# Reading an antibody interface on a family 25 carbohydrate-binding module

The target comes from a Bacillota protein containing a family 25 carbohydrate-binding module, and the binder is an antibody Fv.

Target sequence: MIQGWSDTPKGVEVRPAGFNEVNIIYNGLLAKSGADQVYLHCGFGDPKNWQNVNTIKMERTQRGWESTLRMQNGMMSFCFKDSANNWDNNNGYNWTVRA

Starting design: VH: EVQLVQSGAEVKKPGSSVKVSCKASGYTFTRYPHSWVRQAPGQGLEWMGEIVLFIGGTYYAQKFQGRVTITADESTSTAYMELSSLRSEDTAVYYCARNSLVKFGFPYWGQGTLVTVSS VL: NFMLTQPHSVSESPGKTVTISCTRSSGSISSSTVQWYQQRPGSAPTTVIYRNSNRPSGVPDRFSGSIDSSSNSASLTISGLKTEDEADYYCQSYDDSVIEWVFGGGTKLTVL

Folding the sequences together gives this model.
């Protein structure tokens, strides 16, 4: 069962979104810098060796930039990018969610 | 102060390989992407590829796919670019550059490394 | 894949204004940001414009950047030209469809 959390200073929130799903809400550095599109860049497995890497176009909502995705492995690592190849990577640590 | 210091000039024979180093200082090396860009004499800039250590990704321009290998040593804060099967048209100055995360493309460049490929 | 096309060379007298164009061949110029680099002979490039129109600290305000969606192009404008502005200028954008940084072919600016 996925447990939600937030990193409020960095503008990242993770919510459970039903069976094996998470909702990620982003209001961090890229959003504050005026990015016109934010992408969730995520991978699974070992945080030092990502598998099944995907870049997901996030939706602009009243809560910020959002994406809902299905958890397939025990650990998901993620960060954010925009269409100009700027990154928000949590000072190089990324963020993680355990399924 | 951010600095990128590259290895010295090299003279190579056709068919050989070259490995150029780029030592970073003044910032957390793994936090940023690092790109390699080359410039043949009298020609423009060509992006060759980048390494993105915080996600473990390496990306190459299609033109160089199969001949270029970009690596890094986190313990020494050093990026490397190796170009194989050298030809005379690979004679160029090779630059490393650090990408900015949220403000602009490549704000910091190394001094360049001249690689001359001649028989 | 797209290309960025710049004029090969431009020239203008000191004190005048020059504009260097950067035209994107396919897809919208607005789908990514445009950076501009100045390169003097024997030196590495330096940034004069980032994110279409922003100047890094230390770049004079006579350098400006703009986007024209109707011509699918970006422009670098240098007013009050000085002899020290004589250099090569490159535009740059990002192609996220193929994960590549793209440079324009470069423009040699001569100040006469």
């Amino acid at each position: 069962m996925i447990q939600g959390w937030s990193d409020t200073p960095k503008g990242v929130e993770v919510r459970p979104a039903g069976f094996n799903e998470v909702n990620i809400i982003y209001n961090g550095l890229l959003a504050k810098s005026g990015a016109d599109q934010v992408y969730l860049h995520c991978g699974f497995g070992d945080p030092k060796n990502w598998q099944n890497v995907n870049t997901i176009k996030m939706e602009r909502t009243q809560r910020g930039w959002e994406s809902t995705l299905r958890m397939q492995n025990g650990m998901m690592s993620f960060c954010f990018k925009d269409s100009a190849n700027n990154w928000d990577n949590n000072n190089g640590y990324n963020w993680t969610v355990r399924a | 102060e951010v600095q990128l210091v590259q290895s010295g000039a090299e003279v190579k024979k056709p068919g050989s390989s070259v490995k150029v180093s780029c030592k970073a200082s003044g910032y957390t090396f793994t936090r940023y992407p690092h790109s390699w860009v080359r410039q043949a004499p009298g020609q423009g800039l060509e992006w060759m590829g980048e390494i993105v250590l915080f996600i473990g990704g390496t990306y190459y321009a299609q033109k160089f796919q199969g001949r270029v290998t970009i690596t890094a040593d986190e313990s020494t804060s050093t990026a490397y670019m190796e170009l194989s099967s050298l030809r005379s048209e690979d004679t160029a100055v090779y630059y490393c550059a650090r990408n900015s995360l949220v403000k602009f493309g490549f704000p910091y460049w190394g001094q360049g490394t001249l690689v001359t490929v001649s028989s | 894949n797209f290309m960025l096309t710049q004029p090969h060379s431009v020239s203008e007298s000191p004190g005048k204004t020059v504009t260097i164009s950067c035209t994107r061949s396919s897809g919208s110029i607005s789908s990514s940001t445009v950076q501009w680099y100045q390169q003097r002979p024997g030196s590495a490039p330096t940034t004069v414009i980032y994110r279409n129109s922003n100047r890094p600290s230390g770049v004079p305000d006579r350098f400006s950047g703009s986007i024209d969606s109707s011509s699918n192009s970006a422009s670098l404008t240098i007013s009050g030209l000085k002899t020290e502005d004589e250099a090569d200028y490159y535009c740059q954008s990002y192609d996220d469809s193929v994960i590549e940084w793209v440079f324009g072919g470069g423009t040699k600016l001569t100040v006469l």

The site spans strands bearing target His41, Asn85, Asn86 and Trp87, loops bearing Ser83, Ala84, Asn89 and Asn91, and a helical patch around Leu29 and Ser33. Numbering runs sequentially along each chain, without an antibody numbering scheme.

All structures and binding effects here are computed, not measured. Each variant is built on the running best, initially the starting design, and compared with it.

## The loops around the antibody's binding face

The first variant combines heavy-chain E50T + light-chain W101F, in CDR-H2 and CDR-L3. The starting design cannot be placed reliably on the target, so its contacts are unknown. Predicted affinity stands below that of the running best. The pair removes a charge and shrinks an aromatic side chain, but the pose remains uncertain and the two effects cannot be separated.

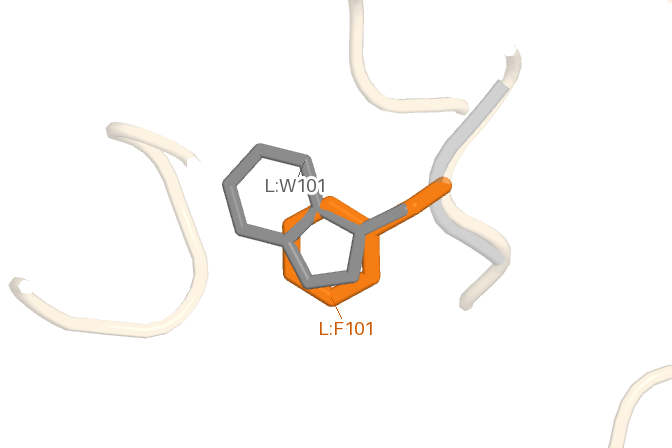
Light-chain W101F, with the old binder overlaid on the new pose and no target residue near enough to draw; close-ups show old side chains in gray, new ones in orange and target residues in blue. Dashes in these pictures mark polar contacts in a single prediction; the text follows the consensus of the predictions, so the two can differ.

Heavy-chain F54Q trades a CDR-H2 aromatic ring for a polar amide. With it in place, the binder is expected to bind worse. No dependable pose emerges to show why.

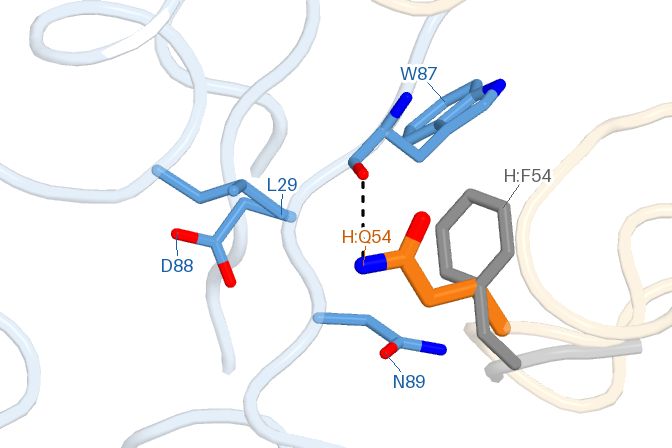
Heavy-chain F54Q, with the old binder overlaid on the new pose, beside target Leu29, Trp87, Asp88 and Asn89.

Heavy-chain F54V keeps that position hydrophobic but makes it smaller and branched. Predicted binding weakens. The placement is still unsettled, though the result suggests that hydrophobicity alone cannot replace the ring.

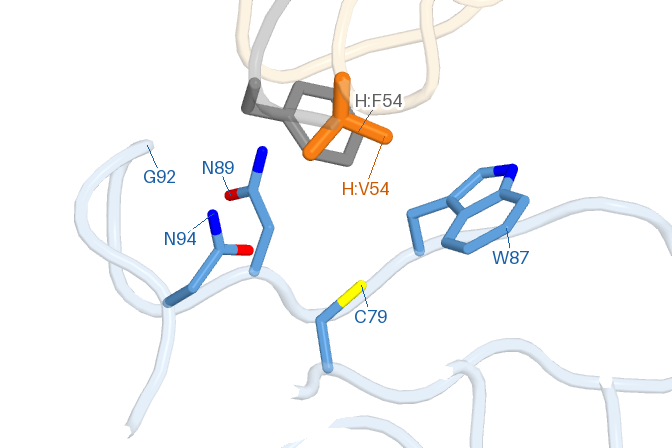
Heavy-chain F54V with target Cys79, Trp87, Asn89, Gly92 and Asn94.

Heavy-chain L101W puts a bulky indole in place of a CDR-H3 leucine. Computed binding to the target is lower. Crowding is one possibility, but there are no trustworthy contacts to check it against.

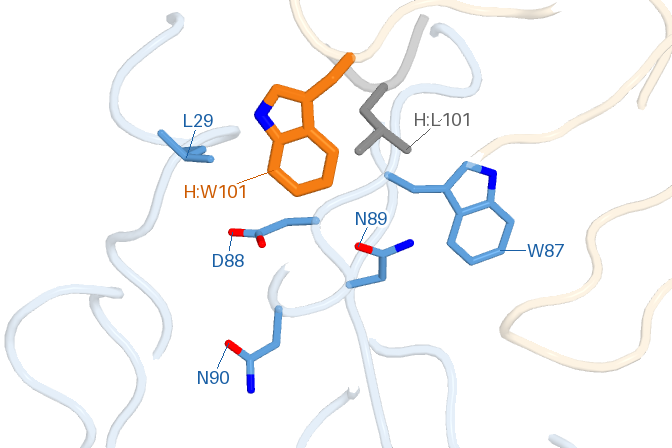
Heavy-chain L101W with target Leu29, Trp87 and Asn89.

Heavy-chain F54E replaces the CDR-H2 phenylalanine with a negatively charged residue. Predicted affinity falls below that of the running best, again without a reliable pose. Since glutamine, valine and glutamate all fare worse, this position probably benefits from a large, flat side chain.

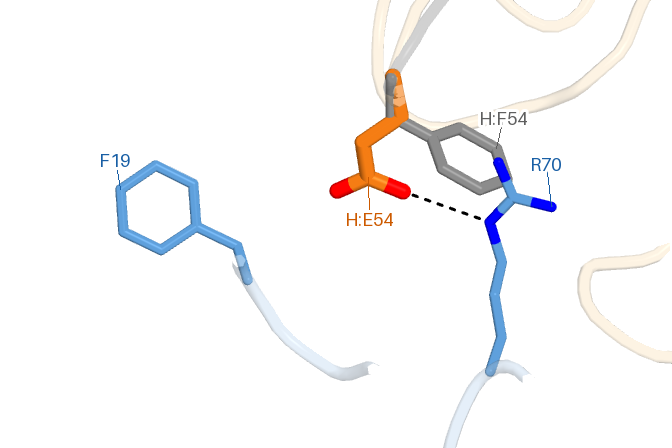
Heavy-chain F54E, with the old binder overlaid on the new pose, beside target Phe19 and Arg70.

Heavy-chain I55L + S100R moves a side-chain branch in CDR-H2 and adds a long, positive residue to CDR-H3. This variant is expected to bind worse. Its contacts are uncertain, and neither substitution can be blamed individually.

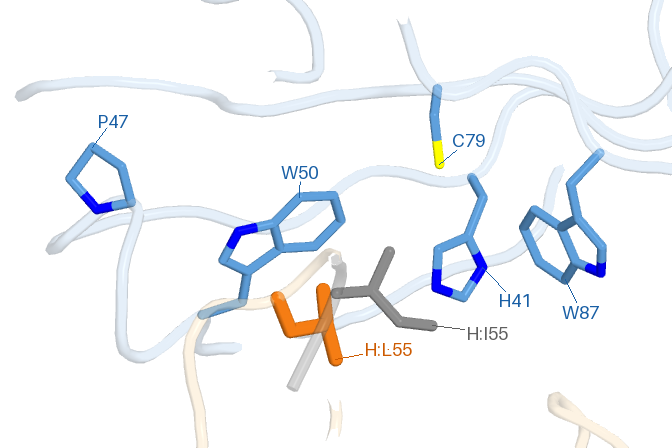
Heavy-chain I55L with target His41, Trp50 and Trp87.

## Heavy-chain positions near target His41 and Asn91

Heavy-chain G57E, still made on the starting design, gives a CDR-H2 glycine an acidic side chain. Predicted binding improves greatly, and this variant becomes the running best. The complex now has a credible pose, in which heavy-chain Glu57 hydrogen-bonds to target His41. A carboxylate is a good partner for a histidine ring, so it may help fix the antibody's orientation in a way glycine cannot.

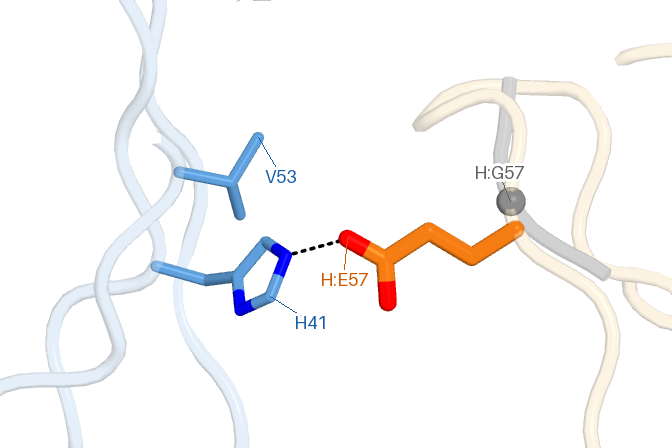
Heavy-chain G57E with target His41 and Val53.

Heavy-chain R31N shortens a CDR-H1 arginine that lies against target Asn91 and Gly92, hydrogen-bonds to Asn91, and bonds through its own backbone to Asn89. Computed binding is far lower. Asparagine keeps the Asn89 and Gly92 contacts and bonds to the backbone of Asn91, but no longer packs against that residue. Arginine's reach, and perhaps its charge, seems to supply something that hydrogen bonds alone do not.

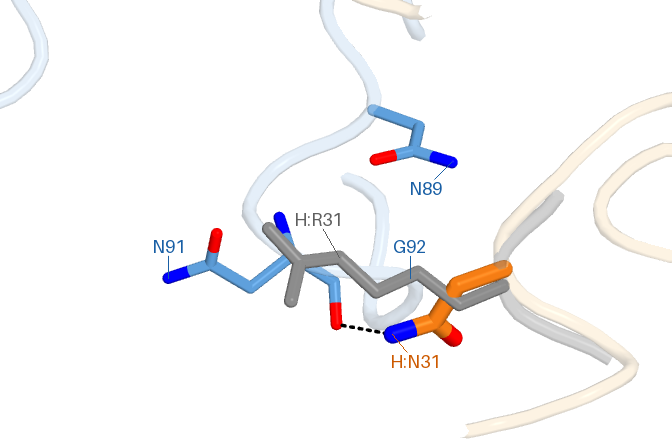
Heavy-chain R31N with target Asn89, Asn91 and Gly92.

## Across the strands: target His41, Asn85 and Trp87

Heavy-chain P33M + light-chain W101H changes a proline that grazes target Trp87 and a tryptophan resting on target Asn85. Predicted affinity stands below that of the running best. Methionine packs against Trp87 and histidine adds a hydrogen bond to Asn85, while light-chain Arg51 loses its bond to the backbone of target Ser33. The local gains may come at the expense of fit elsewhere, though neither substitution is tested alone.

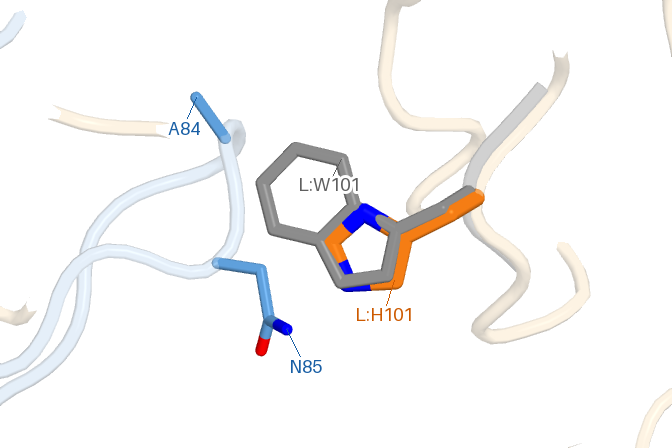
Light-chain W101H with target Ala84 and Asn85.

Heavy-chain E57Q turns the glutamate bonded to target His41 into a neutral amide of similar size. The binder is expected to bind far worse. The hydrogen bond disappears, leaving glutamine just brushing target Val53. With both glycine and glutamine well behind glutamate, the carboxylate itself is probably what matters.

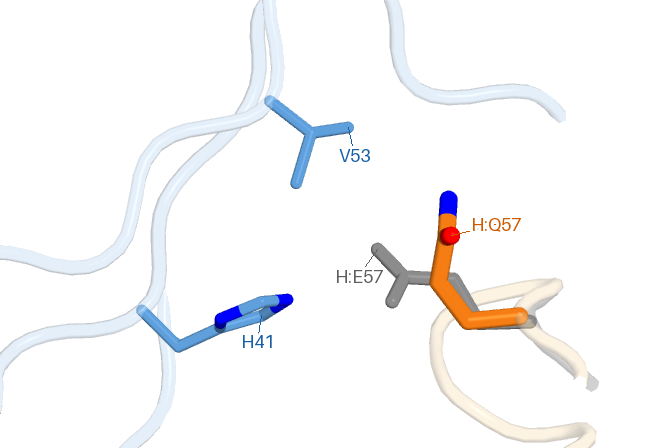
Heavy-chain E57Q with target His41 and Val53.

Light-chain Y94T removes a CDR-L3 ring that sits against target Ala84 and Asn85. Modelled binding weakens. Threonine keeps both contacts and adds a hydrogen bond to Asn85, but heavy-chain Glu50 loses its own bond to that residue. The smaller side chain may disturb how the two antibody chains share this asparagine.

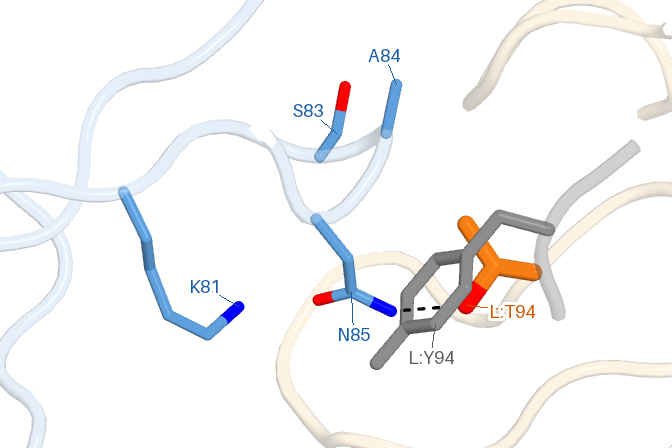
Light-chain Y94T with target Lys81, Ser83, Ala84 and Asn85.

Heavy-chain V52I adds one carbon to a CDR-H2 valine nestled against target Trp87. Predicted binding is lower. Isoleucine still meets Trp87, while light-chain Thr33 loses touch with target Ala84. The space may suit valine better, but the contacts give no clear explanation.

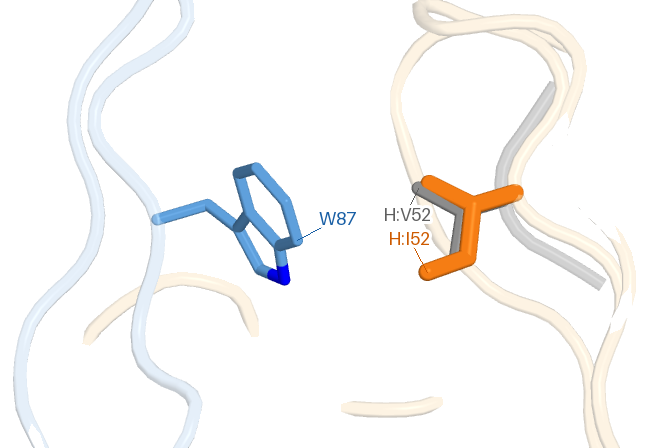
Heavy-chain V52I with target Trp87.

## CDR-L3 and CDR-H3 along the loops, strands and helix

Light-chain D96S replaces an aspartate at the fringe of target Tyr39 and Ser83. Computed affinity comes in below that of the running best. Serine retains only a faint contact with Ser83. Lost charge or reach could matter, although such marginal contacts explain little.

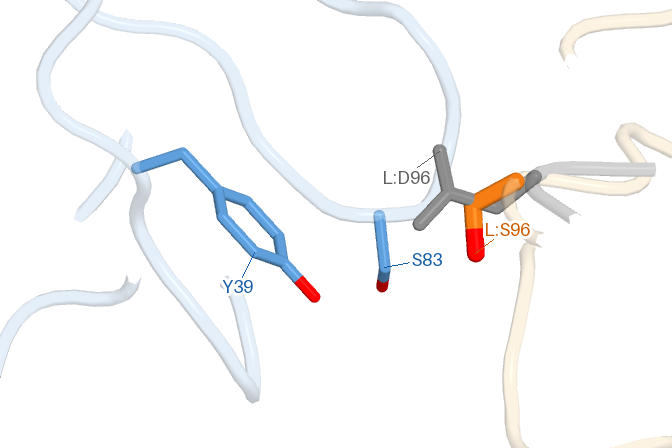
Light-chain D96S with target Tyr39 and Ser83.

Heavy-chain V102S puts a small polar residue where valine leans on target Leu29. The variant is expected to bind worse. Serine finds no lasting partner, and neighbouring heavy-chain Leu101 loses its backbone-to-backbone hydrogen bond with target Trp87. The hydrophobic contact plausibly holds CDR-H3 in position for that pairing.

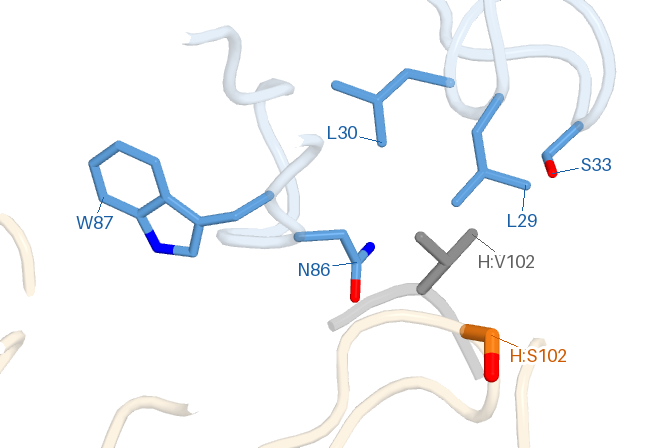
Heavy-chain V102S with target Leu29, Leu30, Ser33, Asn86 and Trp87.

Heavy-chain F104G removes a CDR-H3 phenylalanine that has no consistent target contact in the running best. Predicted binding improves, and the substitution is carried forward alongside heavy-chain G57E. The glycine backbone hydrogen-bonds to target Asn86. Less bulk and more backbone freedom may let the loop settle against the strand.

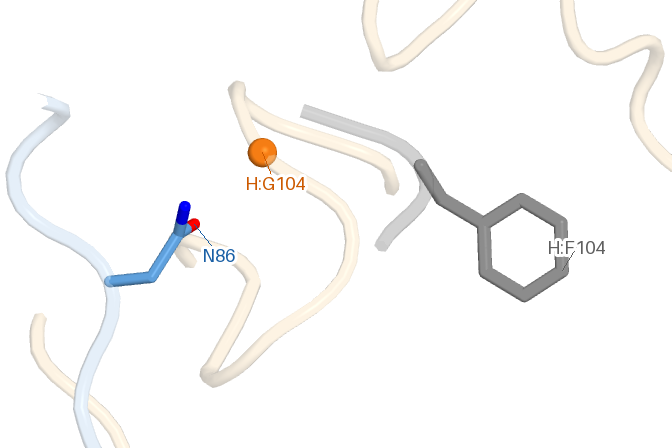
Heavy-chain F104G, with the old binder overlaid on the new pose, beside target Asn86.

Light-chain I99L + W101Y alters an isoleucine without a stable target contact and the tryptophan lying against target Asn85. Computed binding is higher, and both substitutions are kept. Leucine lightly touches target Lys81, while tyrosine preserves the packing on Asn85 and adds a hydrogen bond. That bond may help, but histidine also makes one in a variant that fares worse, and neither substitution here is isolated.

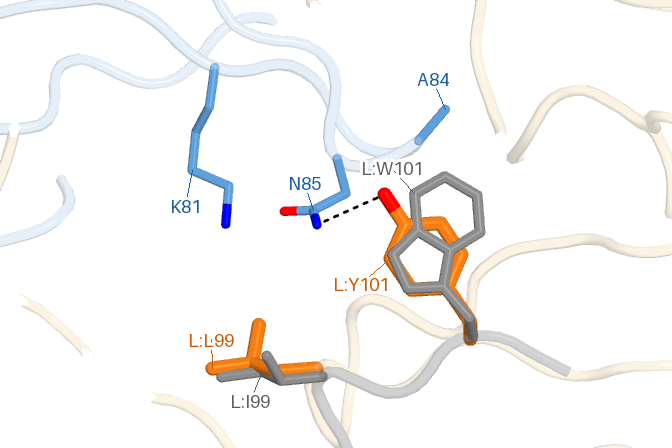
Light-chain I99L + W101Y with target Lys81, Ala84 and Asn85.

## The whole interface

The best design overall carries heavy-chain G57E + F104G and light-chain I99L + W101Y. It has a confidently modelled interface and is predicted to bind far better than the start.

Final design: VH: EVQLVQSGAEVKKPGSSVKVSCKASGYTFTRYPHSWVRQAPGQGLEWMGEIVLFIGETYYAQKFQGRVTITADESTSTAYMELSSLRSEDTAVYYCARNSLVKGGFPYWGQGTLVTVSS VL: NFMLTQPHSVSESPGKTVTISCTRSSGSISSSTVQWYQQRPGSAPTTVIYRNSNRPSGVPDRFSGSIDSSSNSASLTISGLKTEDEADYYCQSYDDSVLEYVFGGGTKLTVL

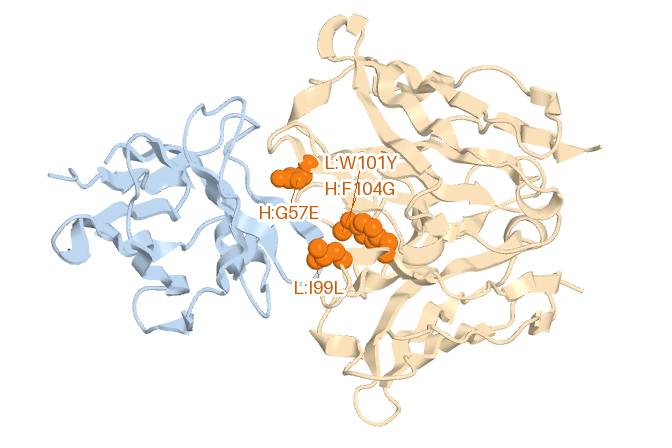
The final complex, with the target in pale blue, the binder in pale orange and side chains that differ from the start as orange spheres.

The predictions favor hydrophobic cover for target Trp87, supplied by heavy-chain Val52, Phe54 and Ile55. Target Asn85 takes a more polar setting, with hydrogen bonds from heavy-chain Glu50 and light-chain Tyr94 and Tyr101, whose rings also provide packing.

The largest computed effects favor a long arginine at heavy-chain 31, beside target Asn91, and glutamate at heavy-chain 57. The glutamate's bond to target His41 is not among the final model's contacts, so that explanation remains tentative. In heavy-chain CDR-H3, the preferred pattern is Leu101 and Gly104 making backbone bonds to target Trp87 and Asn86, with hydrophobic Val102 against target Leu29.

On the heavy chain, the predictions argue against neutralizing Glu57, shortening Arg31, removing the Phe54 ring, enlarging Val52 or Leu101, or making Val102 polar. On the light chain, they disfavor trimming Tyr94 or Asp96. Several variants gain a contact and still lose predicted affinity, so each substitution is best judged across the whole interface.